Student: The target is transcription elongation factor GreB: MNKAFVKESERDDDDDLPEAQALPAGTRNYMTPEGYARLRDELAHLMNVERPSVVQVVSWAASNGDRSENGDYLYGKKRLREIDRRMRFLTKRLDIAEVVDASLQPNRDQIFFGATVVYAGKSGEAQRVSIVGVDEAEPLAGKISWISPVARALIKAREGDTVTLRTPGGVEALDILEVHYPEPAVE

The starting nanobody is: EVQLVESGGGVVQPGGSLRLSCAASGFTIFLWGMSWVRQAPGKGPEWVSSIRPPRGSTLYADSVKGRFTISRDNSKNTLYLQMNSLRPEDTALYYCARDRGYNPRRGFDYSSQGTLVTVSS

Tutor: Every structure and binding effect here is predicted by a model, so none should be taken as an experimental result.

Student: With each chain numbered sequentially, not by an antibody scheme, the first round makes G101D in the binder. What happens?

Tutor: G101D is predicted to diminish binding, so the start remains the running best. The glycine has no lasting contact with GreB, and with aspartate there the nanobody cannot be placed reliably. Glycine allows backbone shapes that other residues strain to adopt, which may matter, but the contacts do not reveal the cause.

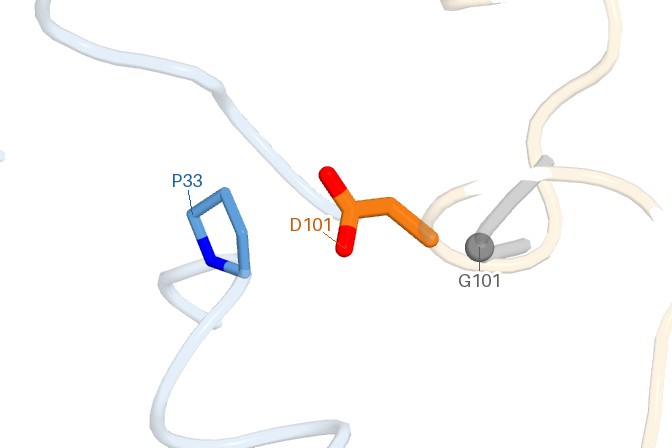
G101D is shown near target P33, with the old residue in gray, the new one in orange and the target's residues in blue. In every panel, a dashed line is a polar contact in that particular model; the text counts only contacts that most of the models share.

Student: What does W32E do?

Tutor: Predicted affinity is about the same with W32E, and the tryptophan stays. It rests against target R40, whereas the glutamate only grazes that arginine. The pose also shifts, bringing binder R100 close to R40, positive beside positive. Any attraction from the new acid may be offset by that repulsion and the lost packing.

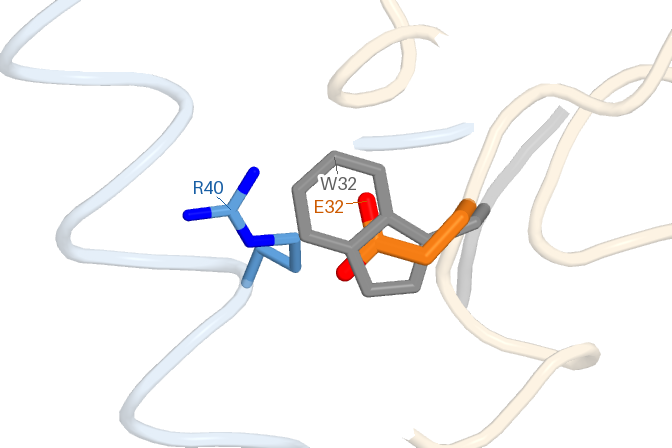
W32E is shown beside target R40.

Student: And P53I?

Tutor: P53I underperforms badly in silico and is dropped. The proline makes only glancing contact with target Y36 and D95, yet the isoleucine variant has no dependable pose. Proline's ring restricts the backbone, so its role may be to shape the loop that sets binder P54 against target T91, L94 and D95.

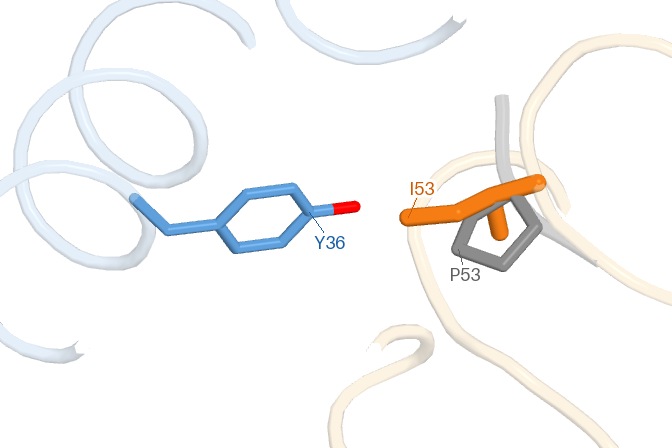
P53I appears with target Y36.

Student: How does L31D fare?

Tutor: The predicted effect of L31D is strongly negative, so leucine stays. It nestles against R40, L43, A44 and M47, along one face of a target helix, while the aspartate variant finds no convincing placement. That patch offers mostly nonpolar surface, and burying a charge there probably costs more than the nearby arginine can repay.

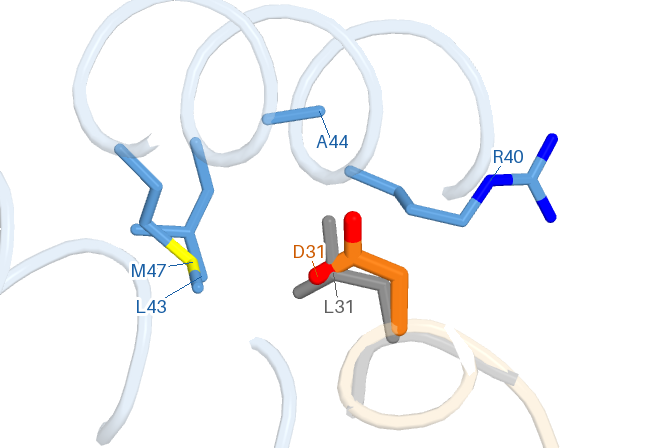
L31D is overlaid on the earlier design's pose, with target R40, L43, A44 and M47.

Student: What about its neighbor, with F30M?

Tutor: F30M is predicted to boost binding and becomes the running best. Phenylalanine and methionine both lie against target M47, and elsewhere binder R55 gains packing with target T91. A flexible, unbranched chain may let the nanobody settle more comfortably than a rigid ring does, though that is an inference, since the partner at this position is unchanged.

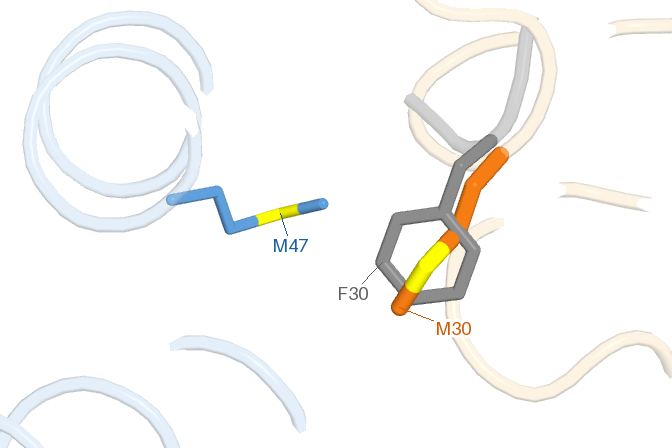
F30M is drawn next to target M47.

Student: With M30 carried forward, what comes of R55E?

Tutor: Predicted affinity is far lower with R55E, which is set aside. In the running best, the arginine lies along target T91, K92 and D95. With glutamate, no trustworthy pose emerges. The substitution would put a negative charge beside the acidic D95, so repulsion is a plausible cause, even with a lysine close by.

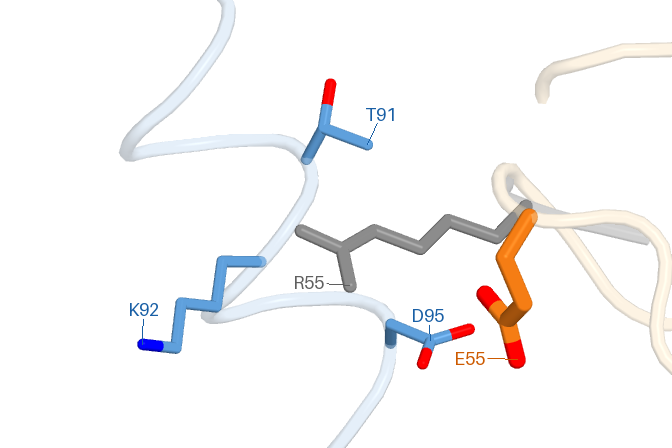
R55E is superimposed on the earlier pose, alongside target T91, K92 and D95.

Student: How does Y102K compare?

Tutor: Y102K is predicted to diminish binding sharply, and tyrosine is retained. Its ring sits against target P33, Y36 and V99, whereas the lysine variant cannot be positioned with confidence. Those ring-shaped and branched neighbors seem to suit a broad aromatic face, which a slender chain with a charged tip would struggle to replace.

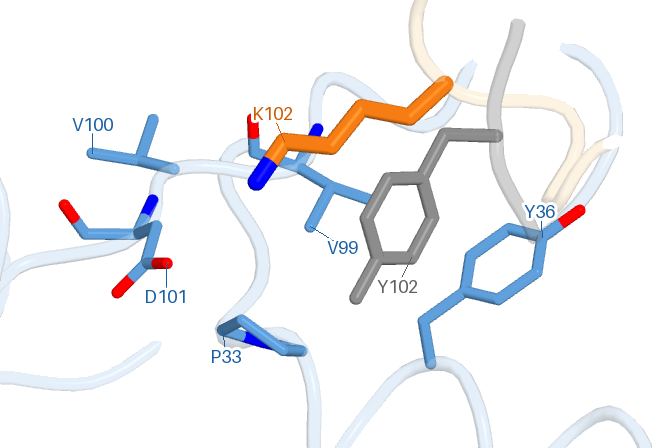
Y102K is laid onto the earlier pose, with target P33, Y36, V99, V100 and D101.

Student: What is the result of L31F?

Tutor: L31F has a large negative predicted effect and is not kept. Leucine's fit among target R40, L43, A44 and M47 gives way to an uncertain placement of the whole nanobody. Phenylalanine is also hydrophobic, so that property alone appears insufficient. Its larger, flat ring may be the wrong shape for the patch.

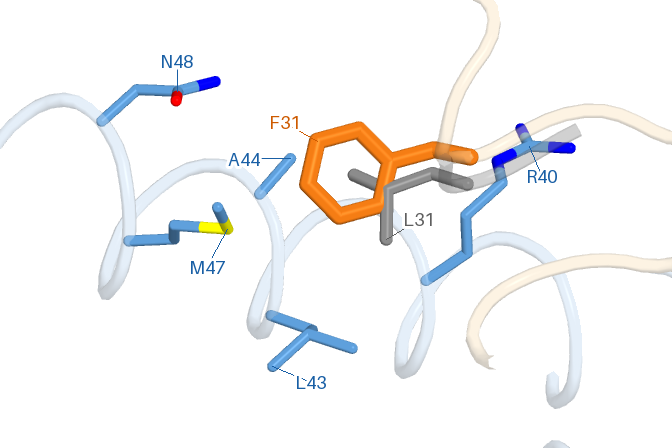
L31F is shown among target R40, L43, A44, M47 and N48.

Student: And L31Q, at the same position?

Tutor: In silico, L31Q underperforms by a wide margin, leaving the running best unchanged. No reliable pose replaces leucine's packing on the target helix. Glutamine is uncharged and fairly close to leucine in size, but its amide needs hydrogen-bond partners, which the surface around target L43, A44 and M47 probably cannot supply.

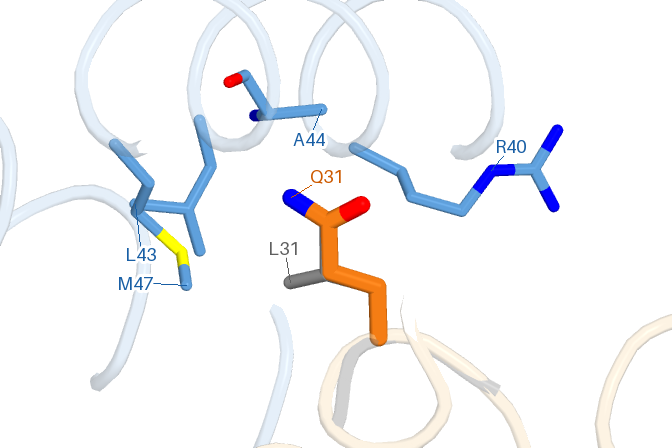
L31Q is overlaid on the earlier pose, beside target R40, L43, A44 and M47.

Student: What happens in the round with G101E?

Tutor: The predicted effect of G101E is roughly neutral, so glycine stays. In the running best it just brushes target Y36 and R40. The glutamate comes near the target's own D101, a like charge, and binder Y102 loses its packing with target P33. Those changes sound unfavorable, so the contacts do not explain the tie. Aspartate's poorer showing came before F30M, which makes the two acids hard to compare.

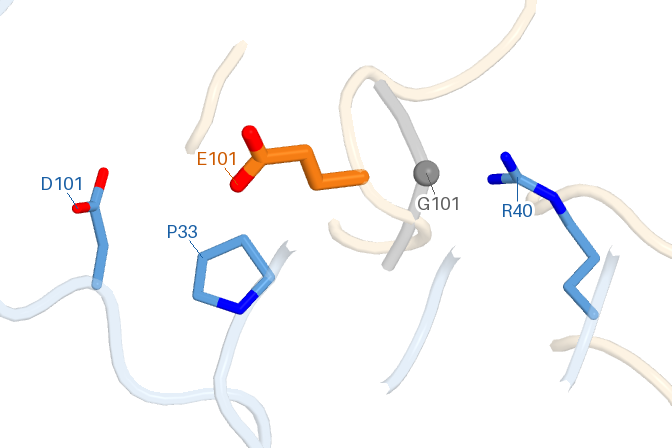
Binder G101E appears with target P33, R40 and D101.

Student: What does W32P give?

Tutor: W32P gives much lower predicted affinity and is discarded. Tryptophan leans on target R40, and the proline variant has no credible pose. Glutamate gave up most of that contact at little cost in the starting design, so lost packing is unlikely to be the whole story. Proline removes a backbone hydrogen-bond donor and may distort the loop carrying binder L31.

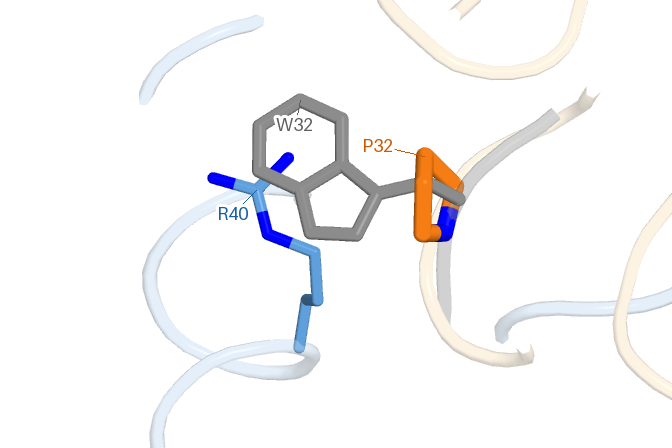
W32P is superimposed on the earlier pose, next to target R40.

Student: How about R100Y?

Tutor: R100Y outperforms the running best in silico and takes its place. The arginine forms a salt bridge with target E187, while the tyrosine only skims target Y36 and R40, and binder Y102 loses contact with target P33. These contacts do not readily account for a gain. One possibility is that removing a positive charge near target R40 is worth more than a salt bridge to the very end of the target chain.

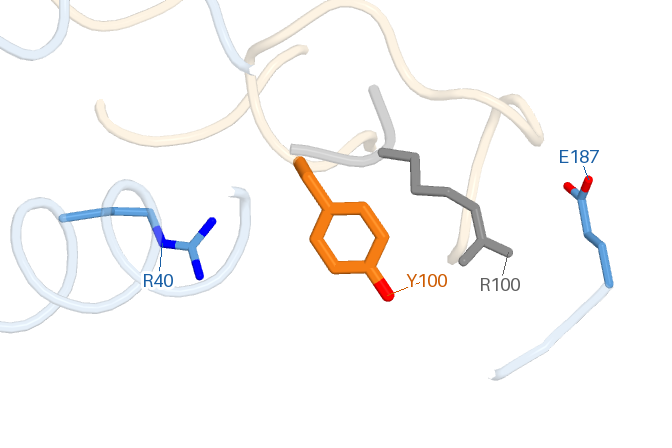
R100Y is drawn with target R40 and E187.

Student: On the design with M30 and Y100, what does L31H do?

Tutor: Predicted affinity is lower with L31H, so it is left behind. The nanobody adopts a different pose. In place of leucine's contacts with target R40, L43, A44 and M47, histidine lies against target T91 and L94, hydrogen-bonds to D95 and makes a backbone hydrogen bond with Y36. The polar ring finds partners, but apparently they do not make up for the original nonpolar fit.

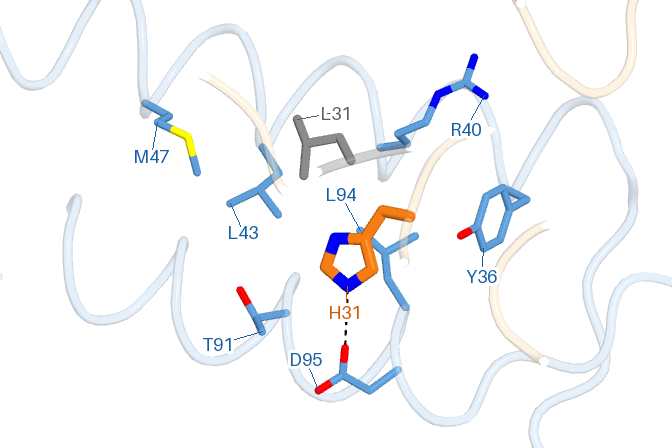
L31H is shown with target Y36, R40, L43, M47, T91, L94 and D95.

Student: And if the substitution is L31M?

Tutor: L31M is predicted to diminish binding, and leucine remains. Methionine touches the same target residues, R40, L43, A44 and M47, and binder P54 even gains contact with target L43. The list of partners therefore does not explain the loss. Leucine's compact, branched shape may fill the space more snugly, with less flexibility to give up on binding.

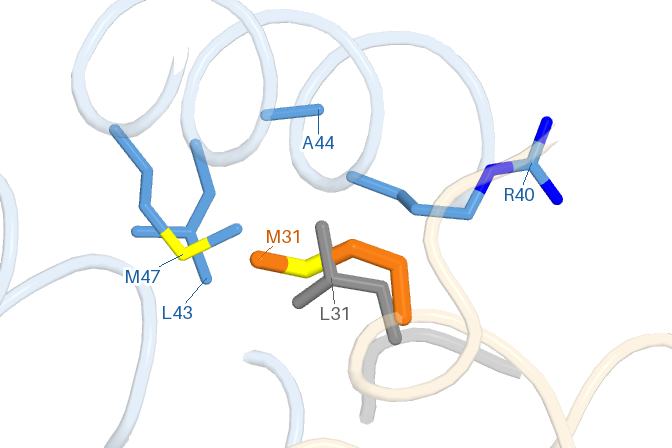
L31M appears among target R40, L43, A44 and M47.

Student: What follows from T28F?

Tutor: The predicted effect of T28F is negative, so threonine is kept. It hydrogen-bonds to target N48, whereas phenylalanine merely rests against that residue. The ring has no hydroxyl to offer the asparagine's amide, which suggests that a polar partner is worth more here than extra bulk.

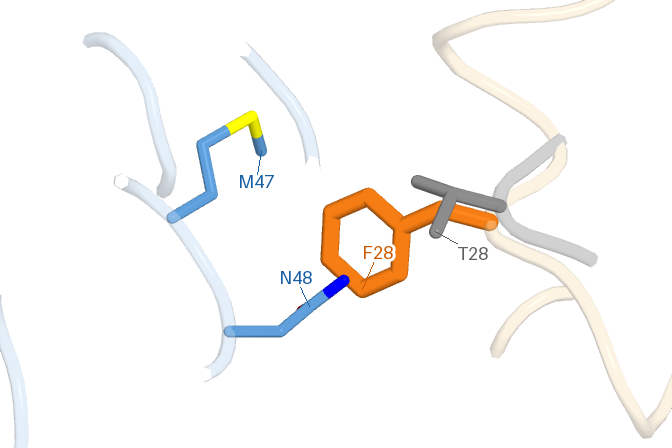
T28F is drawn beside target M47 and N48.

Student: How does T28P turn out?

Tutor: T28P underperforms heavily in silico and is also dropped. The hydrogen bond to target N48 disappears, and proline makes no consistent contact with GreB in its place. It lacks even the packing that phenylalanine offers, and its constrained backbone may further disturb the loop.

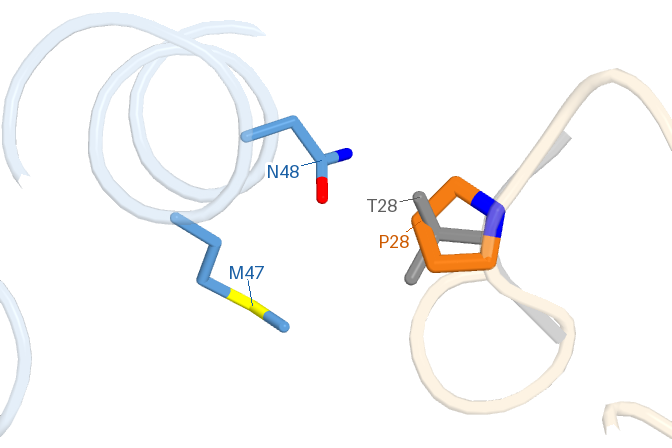
T28P is shown near target M47 and N48.

Student: What about R106K?

Tutor: R106K leaves predicted affinity essentially unchanged, and the running best keeps arginine. That arginine forms a salt bridge with target E187, while lysine has no regular partner. In the starting design, the same arginine pairs with target D101 instead. A bridge that changes partners and can vanish without evident cost is probably peripheral.

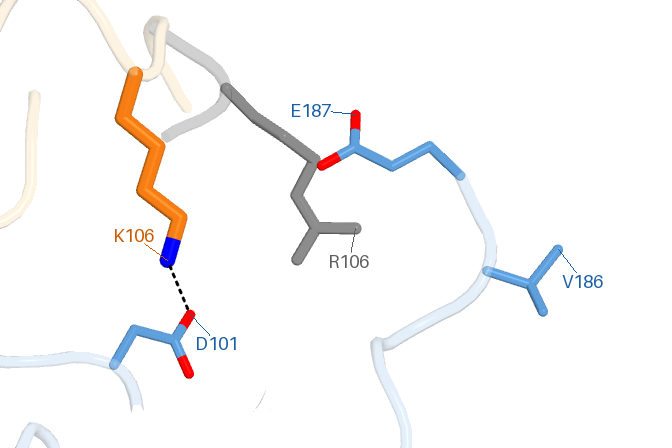
R106K appears with target D101, V186 and E187.

Student: What does R55S do?

Tutor: Predicted affinity is higher with R55S, making it the running best. Arginine lies against target T91 and D95, whereas serine hydrogen-bonds to D95 through both backbone and side-chain interactions. The gain comes even though binder M30 loses its contact with target M47. A short, neutral donor seems to suit this aspartate better than a long, positive chain that only leans on it, and far better than glutamate's like charge.

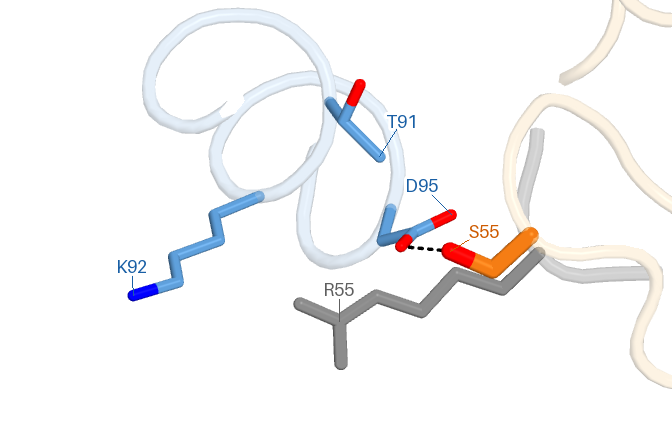
R55S is drawn with target T91, K92 and D95.

Student: Which design ranks highest overall?

Tutor: The one carrying F30M, R100Y and R55S, whose predicted affinity is far higher than the start's and whose interface is modelled with confidence. Its sequence is: EVQLVESGGGVVQPGGSLRLSCAASGFTIMLWGMSWVRQAPGKGPEWVSSIRPPSGSTLYADSVKGRFTISRDNSKNTLYLQMNSLRPEDTALYYCARDYGYNPRRGFDYSSQGTLVTVSS

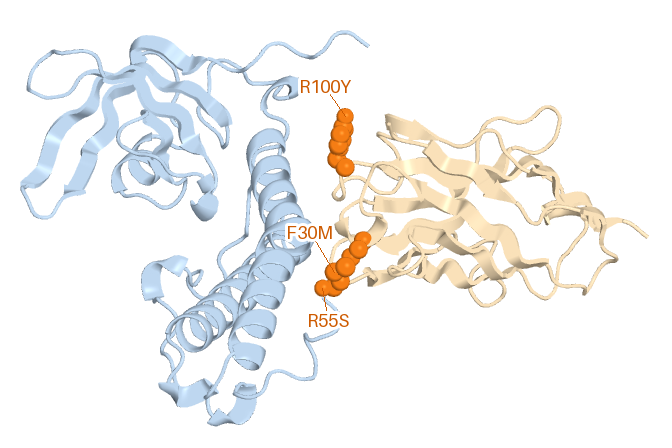
The whole final complex shows the target in pale blue and the binder in pale orange, with side chains that differ from the start as orange spheres.

Student: So what does GreB want from a binder?

Tutor: The predictions favor well-fitted nonpolar packing against its helices, supported by hydrogen bonds from small polar residues. Binder position 31 prefers leucine against target R40, L43, A44 and M47, ahead of every acidic, polar, aromatic or flexible replacement tried. Binder Y102 supplies an aromatic face for target Y36 and V99. Binder P54 covers target L43, T91, L94 and D95, although no substitution tests it, and the proline at 53 probably holds it in place.

Around that core, the predictions favor threonine at 28 to bond with target N48, serine at 55 to bond with target D95, and tyrosine at 100, which in the final model makes a backbone hydrogen bond with target R40. Methionine is preferred to phenylalanine at 30, though its contact does not persist. The packing of binder W32 and the salt bridge of binder R106 appear less important.

They disfavor an acid at 55 beside target D95, lysine in place of the ring at 102, aspartate at binder position 101, and substitutions likely to reshape the loops, namely adding proline at 28 or 32 or removing it from 53.